Interviewer: A lone arginine stands at one end of an otherwise uncharged site on our target, a polyketide cyclase/dehydrase/lipid transport protein from Actinomycetes.

The target sequence is: MMLTTSAVARADLGAAWAVLRDVTDWPRWTASMTTVERLDDGPLRLGSQARIKQPGMPALVWEVTTFEDEAEFSWTNRSPGVRTVGRHLLHRNADGSTRITLELHQTGPIAGLLNLMSGRRNRRYLELEVAGLKAASEAADQG

The starting minibinder is: MTPEERQEVLDTIDLLGRAKEKYGEKGKDAIFNDPEIKAKMNDILADPEKAELADRRVKKVFGQ

The two are predicted to dock like this:
């Protein structure tokens, strides 16, 4: 199962990336995140872990499983019967704006059942994230 | 899992499928908010065997 959403930010890719990688600040610009707590020191990188609380969900630990500076990162949560990957991709458009693409992938023996139960919430949270990241990136770039 | 428990799992998923077929997403959502259906779904999720059976049925009924 895969959900995807995208938006175009009127912001330089470097500015958008700086907002995106500052994961502990995400609750300031998206209502889909209650808290994001880094479990390790230093810059976000492959293998970094964060404990994330979202409304209506238990706190879960996510690990960065893909990291390409100024291009994308993904993090993965593994829960009984399901593996969830959140991908965050940035692409520089020809006009200098940045396309933000967010993807949520769920796999495992109960992924279809979870999509039936939670798919609308997952899409709503992804929409909140892309809209918040767009707005925060534009604000950071202008100011 | 008893044959009776198995059938109850399948019946629960089939009810959601019938509601969607007859009344669309609105009908499915209404059934999903019923406290008795919520309790049955929680019971299914708590049992790995029931959850995997339900997932297979969801894929058949909802084309996933």
């Amino acid at each position: 199962m895969m959900l995807t959403t995208s938006a175009v930010a009127r912001a330089d890719l470097g500015a958008a990336w700086a907002v995106l990688r500052d994961v502990t600040d995400w609750p300031r610009w998206t209502a889909s995140m209650t808290t994001v707590e880094r479990l390790d020191d230093g810059p976000l990188r492959l293998g970094s872990q964060a404990r994330i609380k979202q409304p209506g969900m238990p706190a879960l630990v996510w690990e960065v499983t893909t990291f390409e500076d100024e291009a994308e990162f993904s993090w993965t949560n593994r829960s009984p019967g399901v593996r969830t990957v959140g991908r965050h991709l940035l692409h520089r458009n020809a006009d200098g704006s940045t396309r933000i693409t967010l993807e949520l992938h769920q796999t495992g023996p109960i992924a279809g059942l979870l999509n039936l139960m939670s798919g609308r919430r997952n899409r709503r949270y992804l929409e909140l994230e892309v809209a918040g990241l767009k707005a925060a990136s534009e604000a950071a770039d202008q100011g | 899992m008893t044959p009776e428990e198995r059938q109850e799992v399948l019946d629960t998923i089939d009810l959601l499928g019938r509601a969607k077929e007859k009344y669309g997403e609105k009908g499915k959502d209404a059934i999903f908010n019923d406290p008795e259906i919520k309790a049955k779904m929680n019971d299914i999720l708590a049992d790995p065997e029931k959850a995997e059976l339900a997932d297979r049925r969801v894929k058949k009924v909802f084309g996933q």

How do they meet?

Designer: The 64-residue helical binder lies against the target's loop at Pro109 and Ile110 and the helical residues from Ala111 to that arginine, Arg120. Numbers above 64 belong to the target, and the rest to the binder unless I say otherwise. Every structure and binding outcome here is computed, not measured. Each design is compared with the best so far, called the reference.

Interviewer: What do F32V and D55W do to the starting design?

Designer: Phe32 rests on Leu116 and Met117, while Asp55 touches Pro109 and Ile110 and hydrogen-bonds to the backbone of Gly112 and Leu113. Predicted affinity is lower, and no reliable pose emerges. Aspartate suits the exposed backbone NH groups at the start of a helix, and tryptophan probably cannot replace it, though the smaller valine may also contribute.

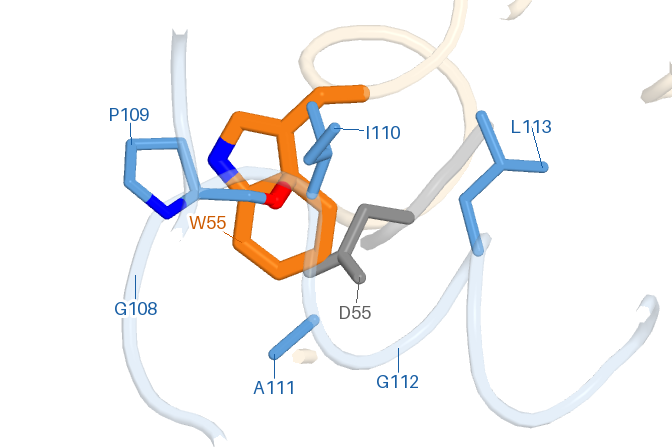
D55W beside target residues Gly108 to Leu113, with the old side chain gray, the new one orange and the target blue. Here and below, any dashes link polar atoms that lie close in one sampled model; the discussion ignores those that don't recur across predictions.

Interviewer: What about L45M with Q64L?

Designer: Leu45, on helix 3, contacts Leu113 and Met117, and the terminal Gln64 grazes Gly112 and Asn115. Computed binding is about the same, so the reference stays. Met45 also reaches Leu114 and Leu64 remains peripheral, suggesting that either nonpolar side chain serves at 45.

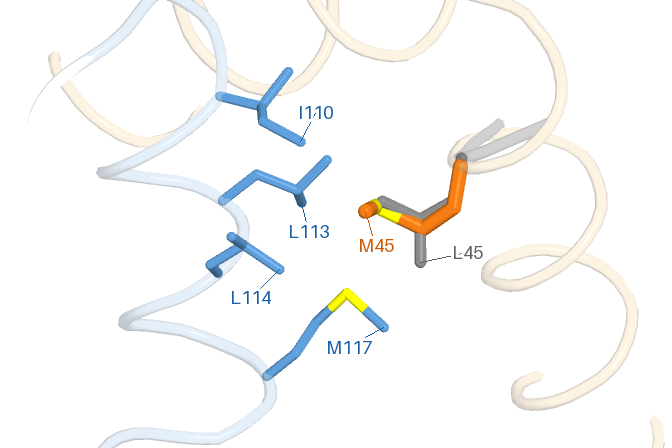
L45M with target Ile110, Leu113, Leu114 and Met117.

Interviewer: And I31A with N33D?

Designer: Neither original residue, both on helix 2, holds a steady target contact. Predicted affinity is higher, and this design becomes the reference. Asp33 forms a salt bridge with Arg120, already a partner of Asp29, and Leu45 picks up Leu114. The added charge pairing is a plausible reason, but its effect cannot be separated from that of I31A.

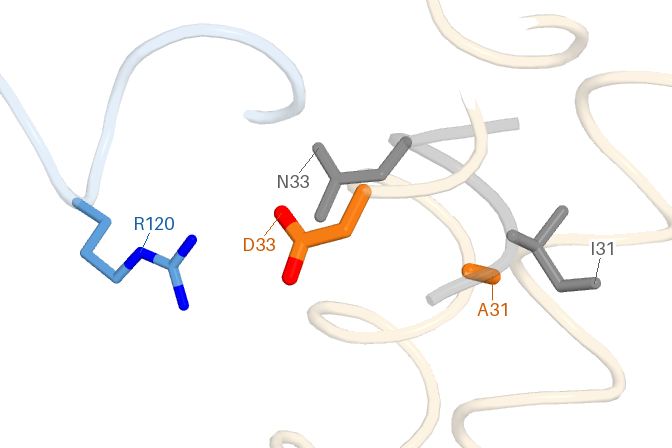
N33D and I31A with target Arg120.

Interviewer: How do M41I and E52F fare?

Designer: Met41 on helix 3 leans on Met117, and Glu52 on helix 4 on Pro109. Computed binding goes down. Both contacts persist, Phe52 adds Ile110, and Leu45 trades Leu114 for Leu113. Branched isoleucine may fit less well than flexible methionine, but the contacts give no clear explanation.

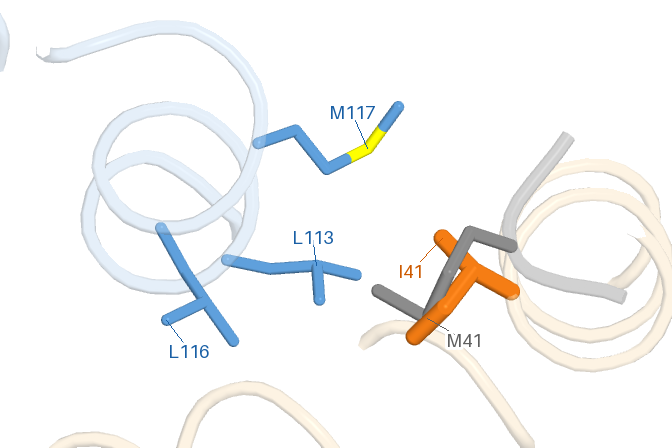
M41I with target Leu113, Leu116 and Met117.

Interviewer: What happens with K28M and F32I?

Designer: Both helix 2 residues touch Leu116, and Phe32 also meets Met117. Predicted affinity is essentially unchanged, and neither mutation is kept. Both replacements hold Leu116, Ile32 lacks the Met117 contact, and Leu45 gains Leu113. An aromatic ring at 32 seems dispensable, at least in this pairing.

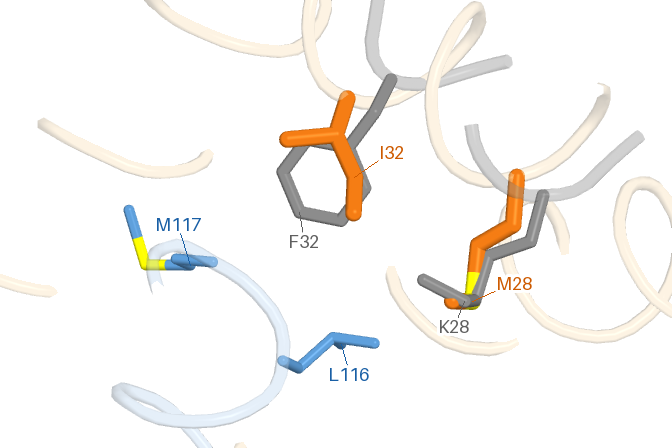
F32I and K28M with target Leu116 and Met117.

Interviewer: Suppose the mutations are A51L and D55Q?

Designer: On helix 4, Ala51 only brushes Ile110 and Leu113, while Asp55 bonds to the target backbone. Computed binding goes down sharply, with no dependable placement of the binder. Longer, neutral glutamine may spoil those hydrogen bonds, and leucine may crowd the target's loop.

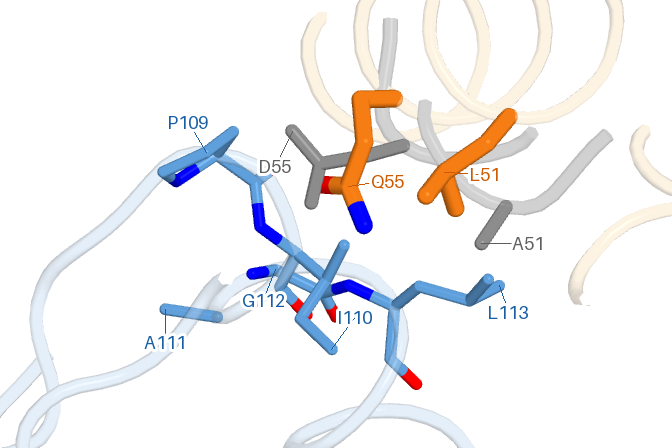
D55Q and A51L with target residues Pro109 to Leu113.

Interviewer: What comes of L16I and D43A?

Designer: Leu16 reaches Leu116 from helix 1, and Asp43 on helix 3 has no lasting target contact. Computed binding goes up, so both mutations carry forward. Ile16 still touches Leu116 and Ala43 gains no partner, which leaves the improvement unexplained by contacts.

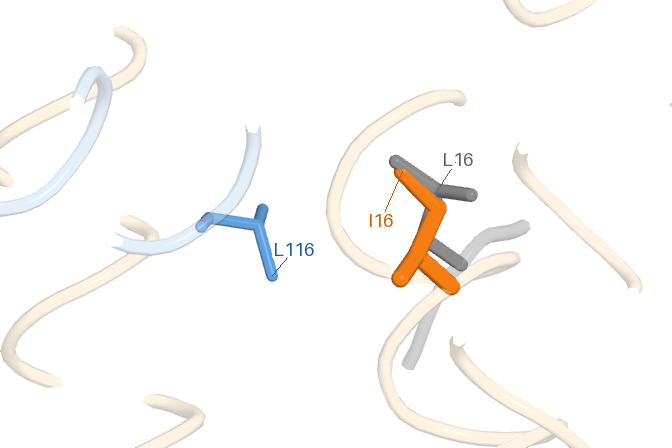
L16I with target Leu116.

Interviewer: And K28L together with A51Y?

Designer: Lys28 lies against Leu116, and Ala51 sits at the edge of Ile110 and Leu113. Predicted affinity is far lower. The pose is too uncertain to give contacts. I suspect tyrosine is too large for alanine's space, although losing the lysine could matter too.

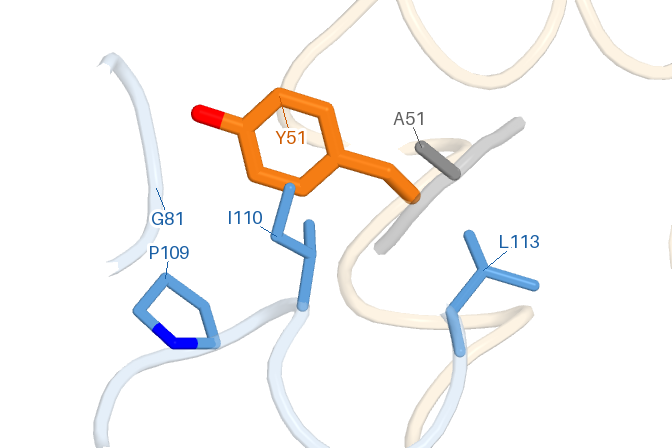
A51Y with target Gly81, Pro109, Ile110 and Leu113.

Interviewer: What if A51L comes with A30E?

Designer: Ala30 on helix 2 has no regular target partner, and Ala51 has only its light contacts. Computed binding goes down steeply. Leu51 now presses on Ile110 and Leu113, while Glu30 skims Arg120. Met41 gains Leu113, but Glu52 and Asp55 lose Pro109, Leu45 loses Leu114, and Lys28 nears the like-charged Arg123. Bulk at 51 may shift the binder, which fits all the designs enlarging it, though none changes it alone.

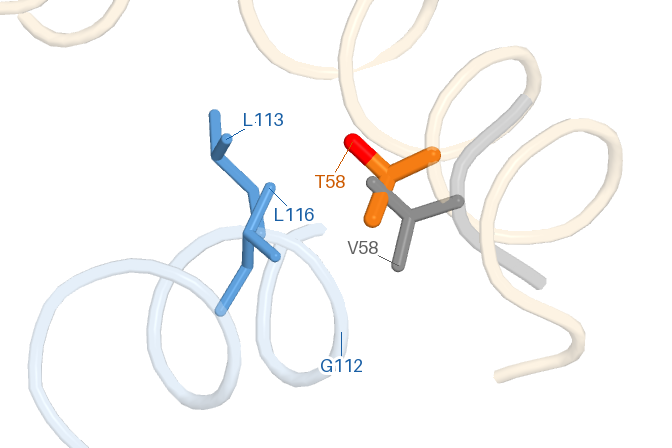
A51L with target Pro109, Ile110 and Leu113.

Interviewer: How about M41V and V58T?

Designer: Met41 contacts Met117, and Val58 on helix 4 nestles against Gly112, Leu113 and Leu116. Predicted affinity is much lower. Val41 keeps Met117 and Leu45 gains Leu113, but Thr58 retains only Leu116. A hydroxyl probably suits this nonpolar patch poorly, and shortening residue 41 may add to the cost.

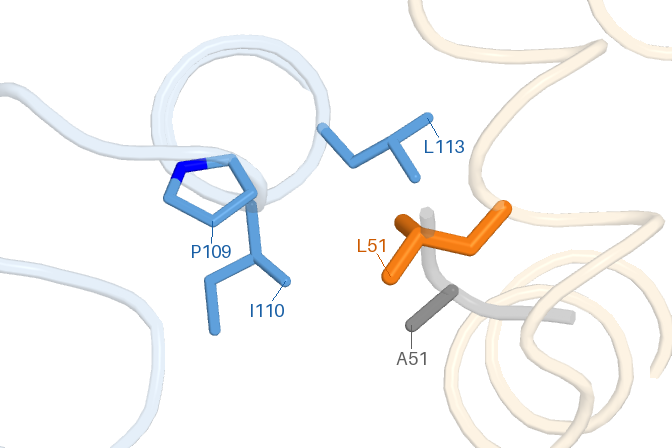
V58T with target Gly112, Leu113 and Leu116.

Interviewer: Where do K59Q and F62L lead?

Designer: On helix 4, Lys59 just reaches Gly108, and Phe62 covers Leu116. Computed binding goes down. Gln59 has no stable contact, and although Leu62 keeps Leu116, Val58 loses it. Gln64 gains a hydrogen bond to Asn115. Thinner packing around Leu116 or the lost charge at 59 could be responsible.

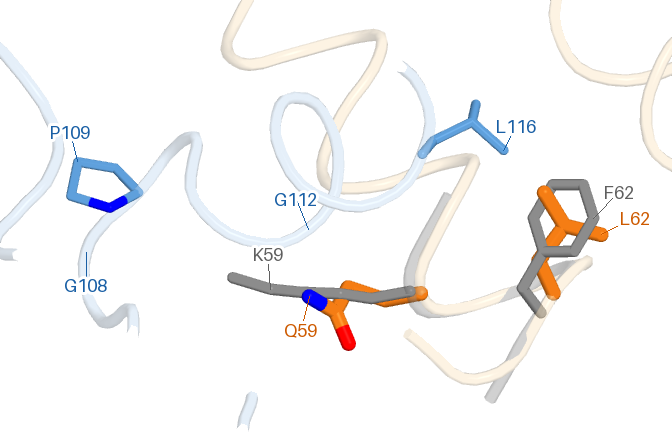
F62L and K59Q with target Gly108, Pro109, Gly112 and Leu116.

Interviewer: What about F32L with K59R?

Designer: Phe32 spans Leu116 and Met117, and Lys59 has its faint contact with Gly108. Predicted affinity is far higher, making this the reference. Leu32 touches only Leu116, while Arg59 hydrogen-bonds to the Gly108 backbone. Arginine's reach and multiple donors may secure the loop, and leucine may fit more easily, but their shares are unknown.

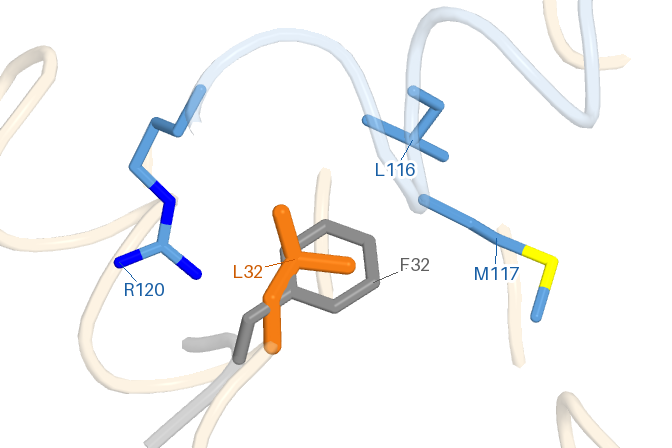
F32L with target Leu116, Met117 and Arg120.

Interviewer: How does the design with V58Y and Q64H compare?

Designer: Val58 sits on Gly112, Leu113 and Leu116, and Gln64 now has no consistent partner. Predicted affinity is lower. Tyr58 keeps Gly112 and Leu116 and hydrogen-bonds to Asn115, but loses Leu113. His64 touches the target's Met1. The new contacts apparently do not make up for valine's compact fit.

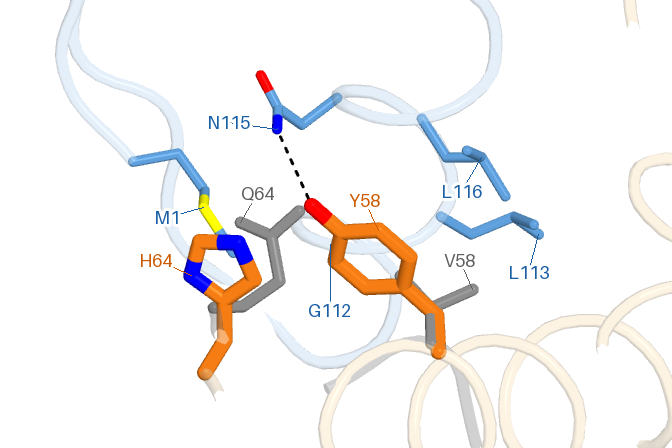
V58Y and Q64H with target Met1, Gly112, Leu113, Asn115 and Leu116.

Interviewer: And K28A with D55M?

Designer: Lys28 touches Leu116. Asp55 rests on Pro109 and Ile110, and in this reference bonds to the backbone of Ala111, Gly112 and Leu113. Computed binding goes down a long way, and no trustworthy pose results. Methionine has no carboxylate for those bonds, a likely cause, though alanine also offers Leu116 less surface.

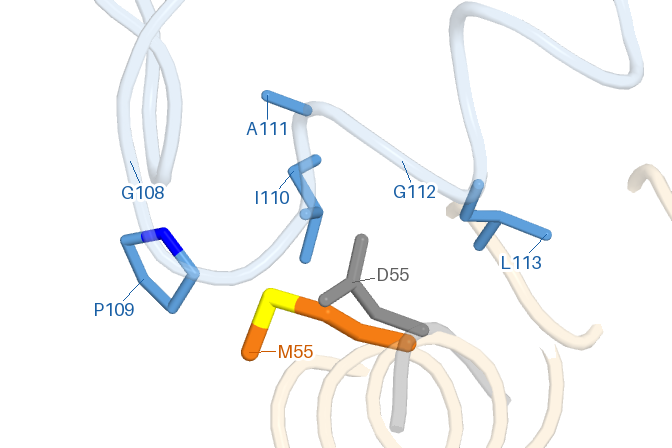
D55M, laid onto the earlier design's pose, with target residues Gly108 to Leu113.

Interviewer: What do D29W and D55L do?

Designer: Asp29 on helix 2 lies against Arg120 and forms a salt bridge with it, while Asp55 holds the start of the target helix. Predicted affinity is much lower. Trp29 touches Arg120 without the bridge, and Leu55 meets Pro109 and Gly112 without hydrogen bonds. Leu45 gains Leu113, but Glu52 loses Pro109 and Val58 loses Leu113 and Leu116. Nonpolar contact seems a poor substitute for these polar pairings.

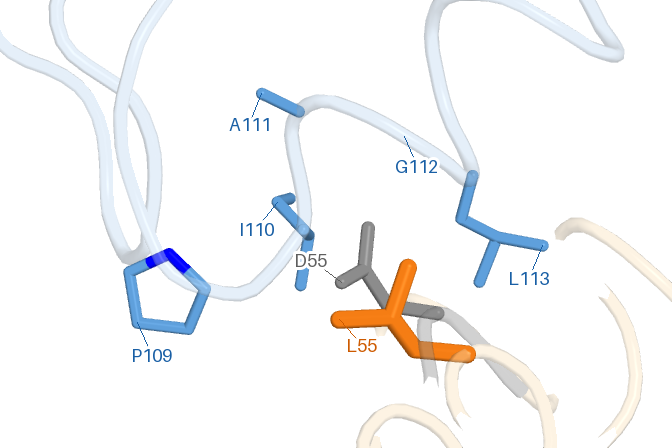
D55L with target residues Pro109 to Leu113.

Interviewer: And D29Y with L32F?

Designer: Asp29 pairs with Arg120, and Leu32 rests on Leu116. Computed binding goes down. Tyr29 stays against Arg120 but cannot form the salt bridge, and Phe32 regains Met117. The missing charge is a reasonable explanation, though the restored ring may contribute.

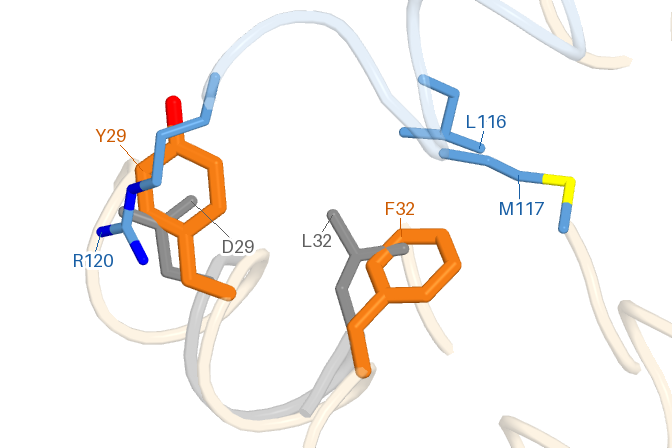
L32F and D29Y with target Leu116, Met117 and Arg120.

Interviewer: Which design is best overall?

Designer: The one carrying L16I, I31A, F32L, N33D, D43A and K59R. Its predicted affinity is far higher than the starting design's, and its interface is modelled with confidence.

Its sequence is: MTPEERQEVLDTIDLIGRAKEKYGEKGKDAALDDPEIKAKMNAILADPEKAELADRRVRKVFGQ

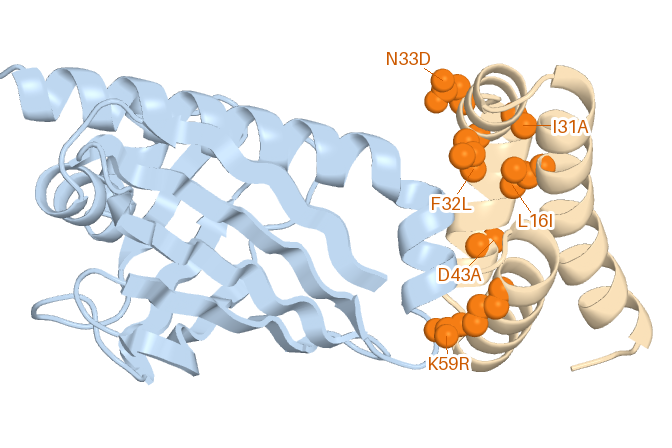
The final complex, with the target pale blue, the binder pale orange and side chains that differ from the start as orange spheres.

Interviewer: So what does this target want from a binder?

Designer: The predictions favor a nonpolar center with polar anchors on either side. At one end, Asp55 accepts hydrogen bonds from the backbone of Ala111 to Leu113, Arg59 bonds to Gly108, and Glu52 lies on Pro109. At the other, aspartates at 29 and 33 pair with Arg120.

Between them, they favor a compact, nonpolar Val58, with Ala54 beside it on Leu113. Ile16, Leu32, Phe62 and Lys28 surround Leu116, while Met41 and Leu45 cover Met117. Positions 32 and 45 appear to tolerate some nonpolar alternatives.

Because the mutations come in pairs, advice on any single position is an inference. With that limit, the predictions favor keeping 51 small, avoiding polar or bulky groups at 58, and preserving the aspartates at 29 and especially 55.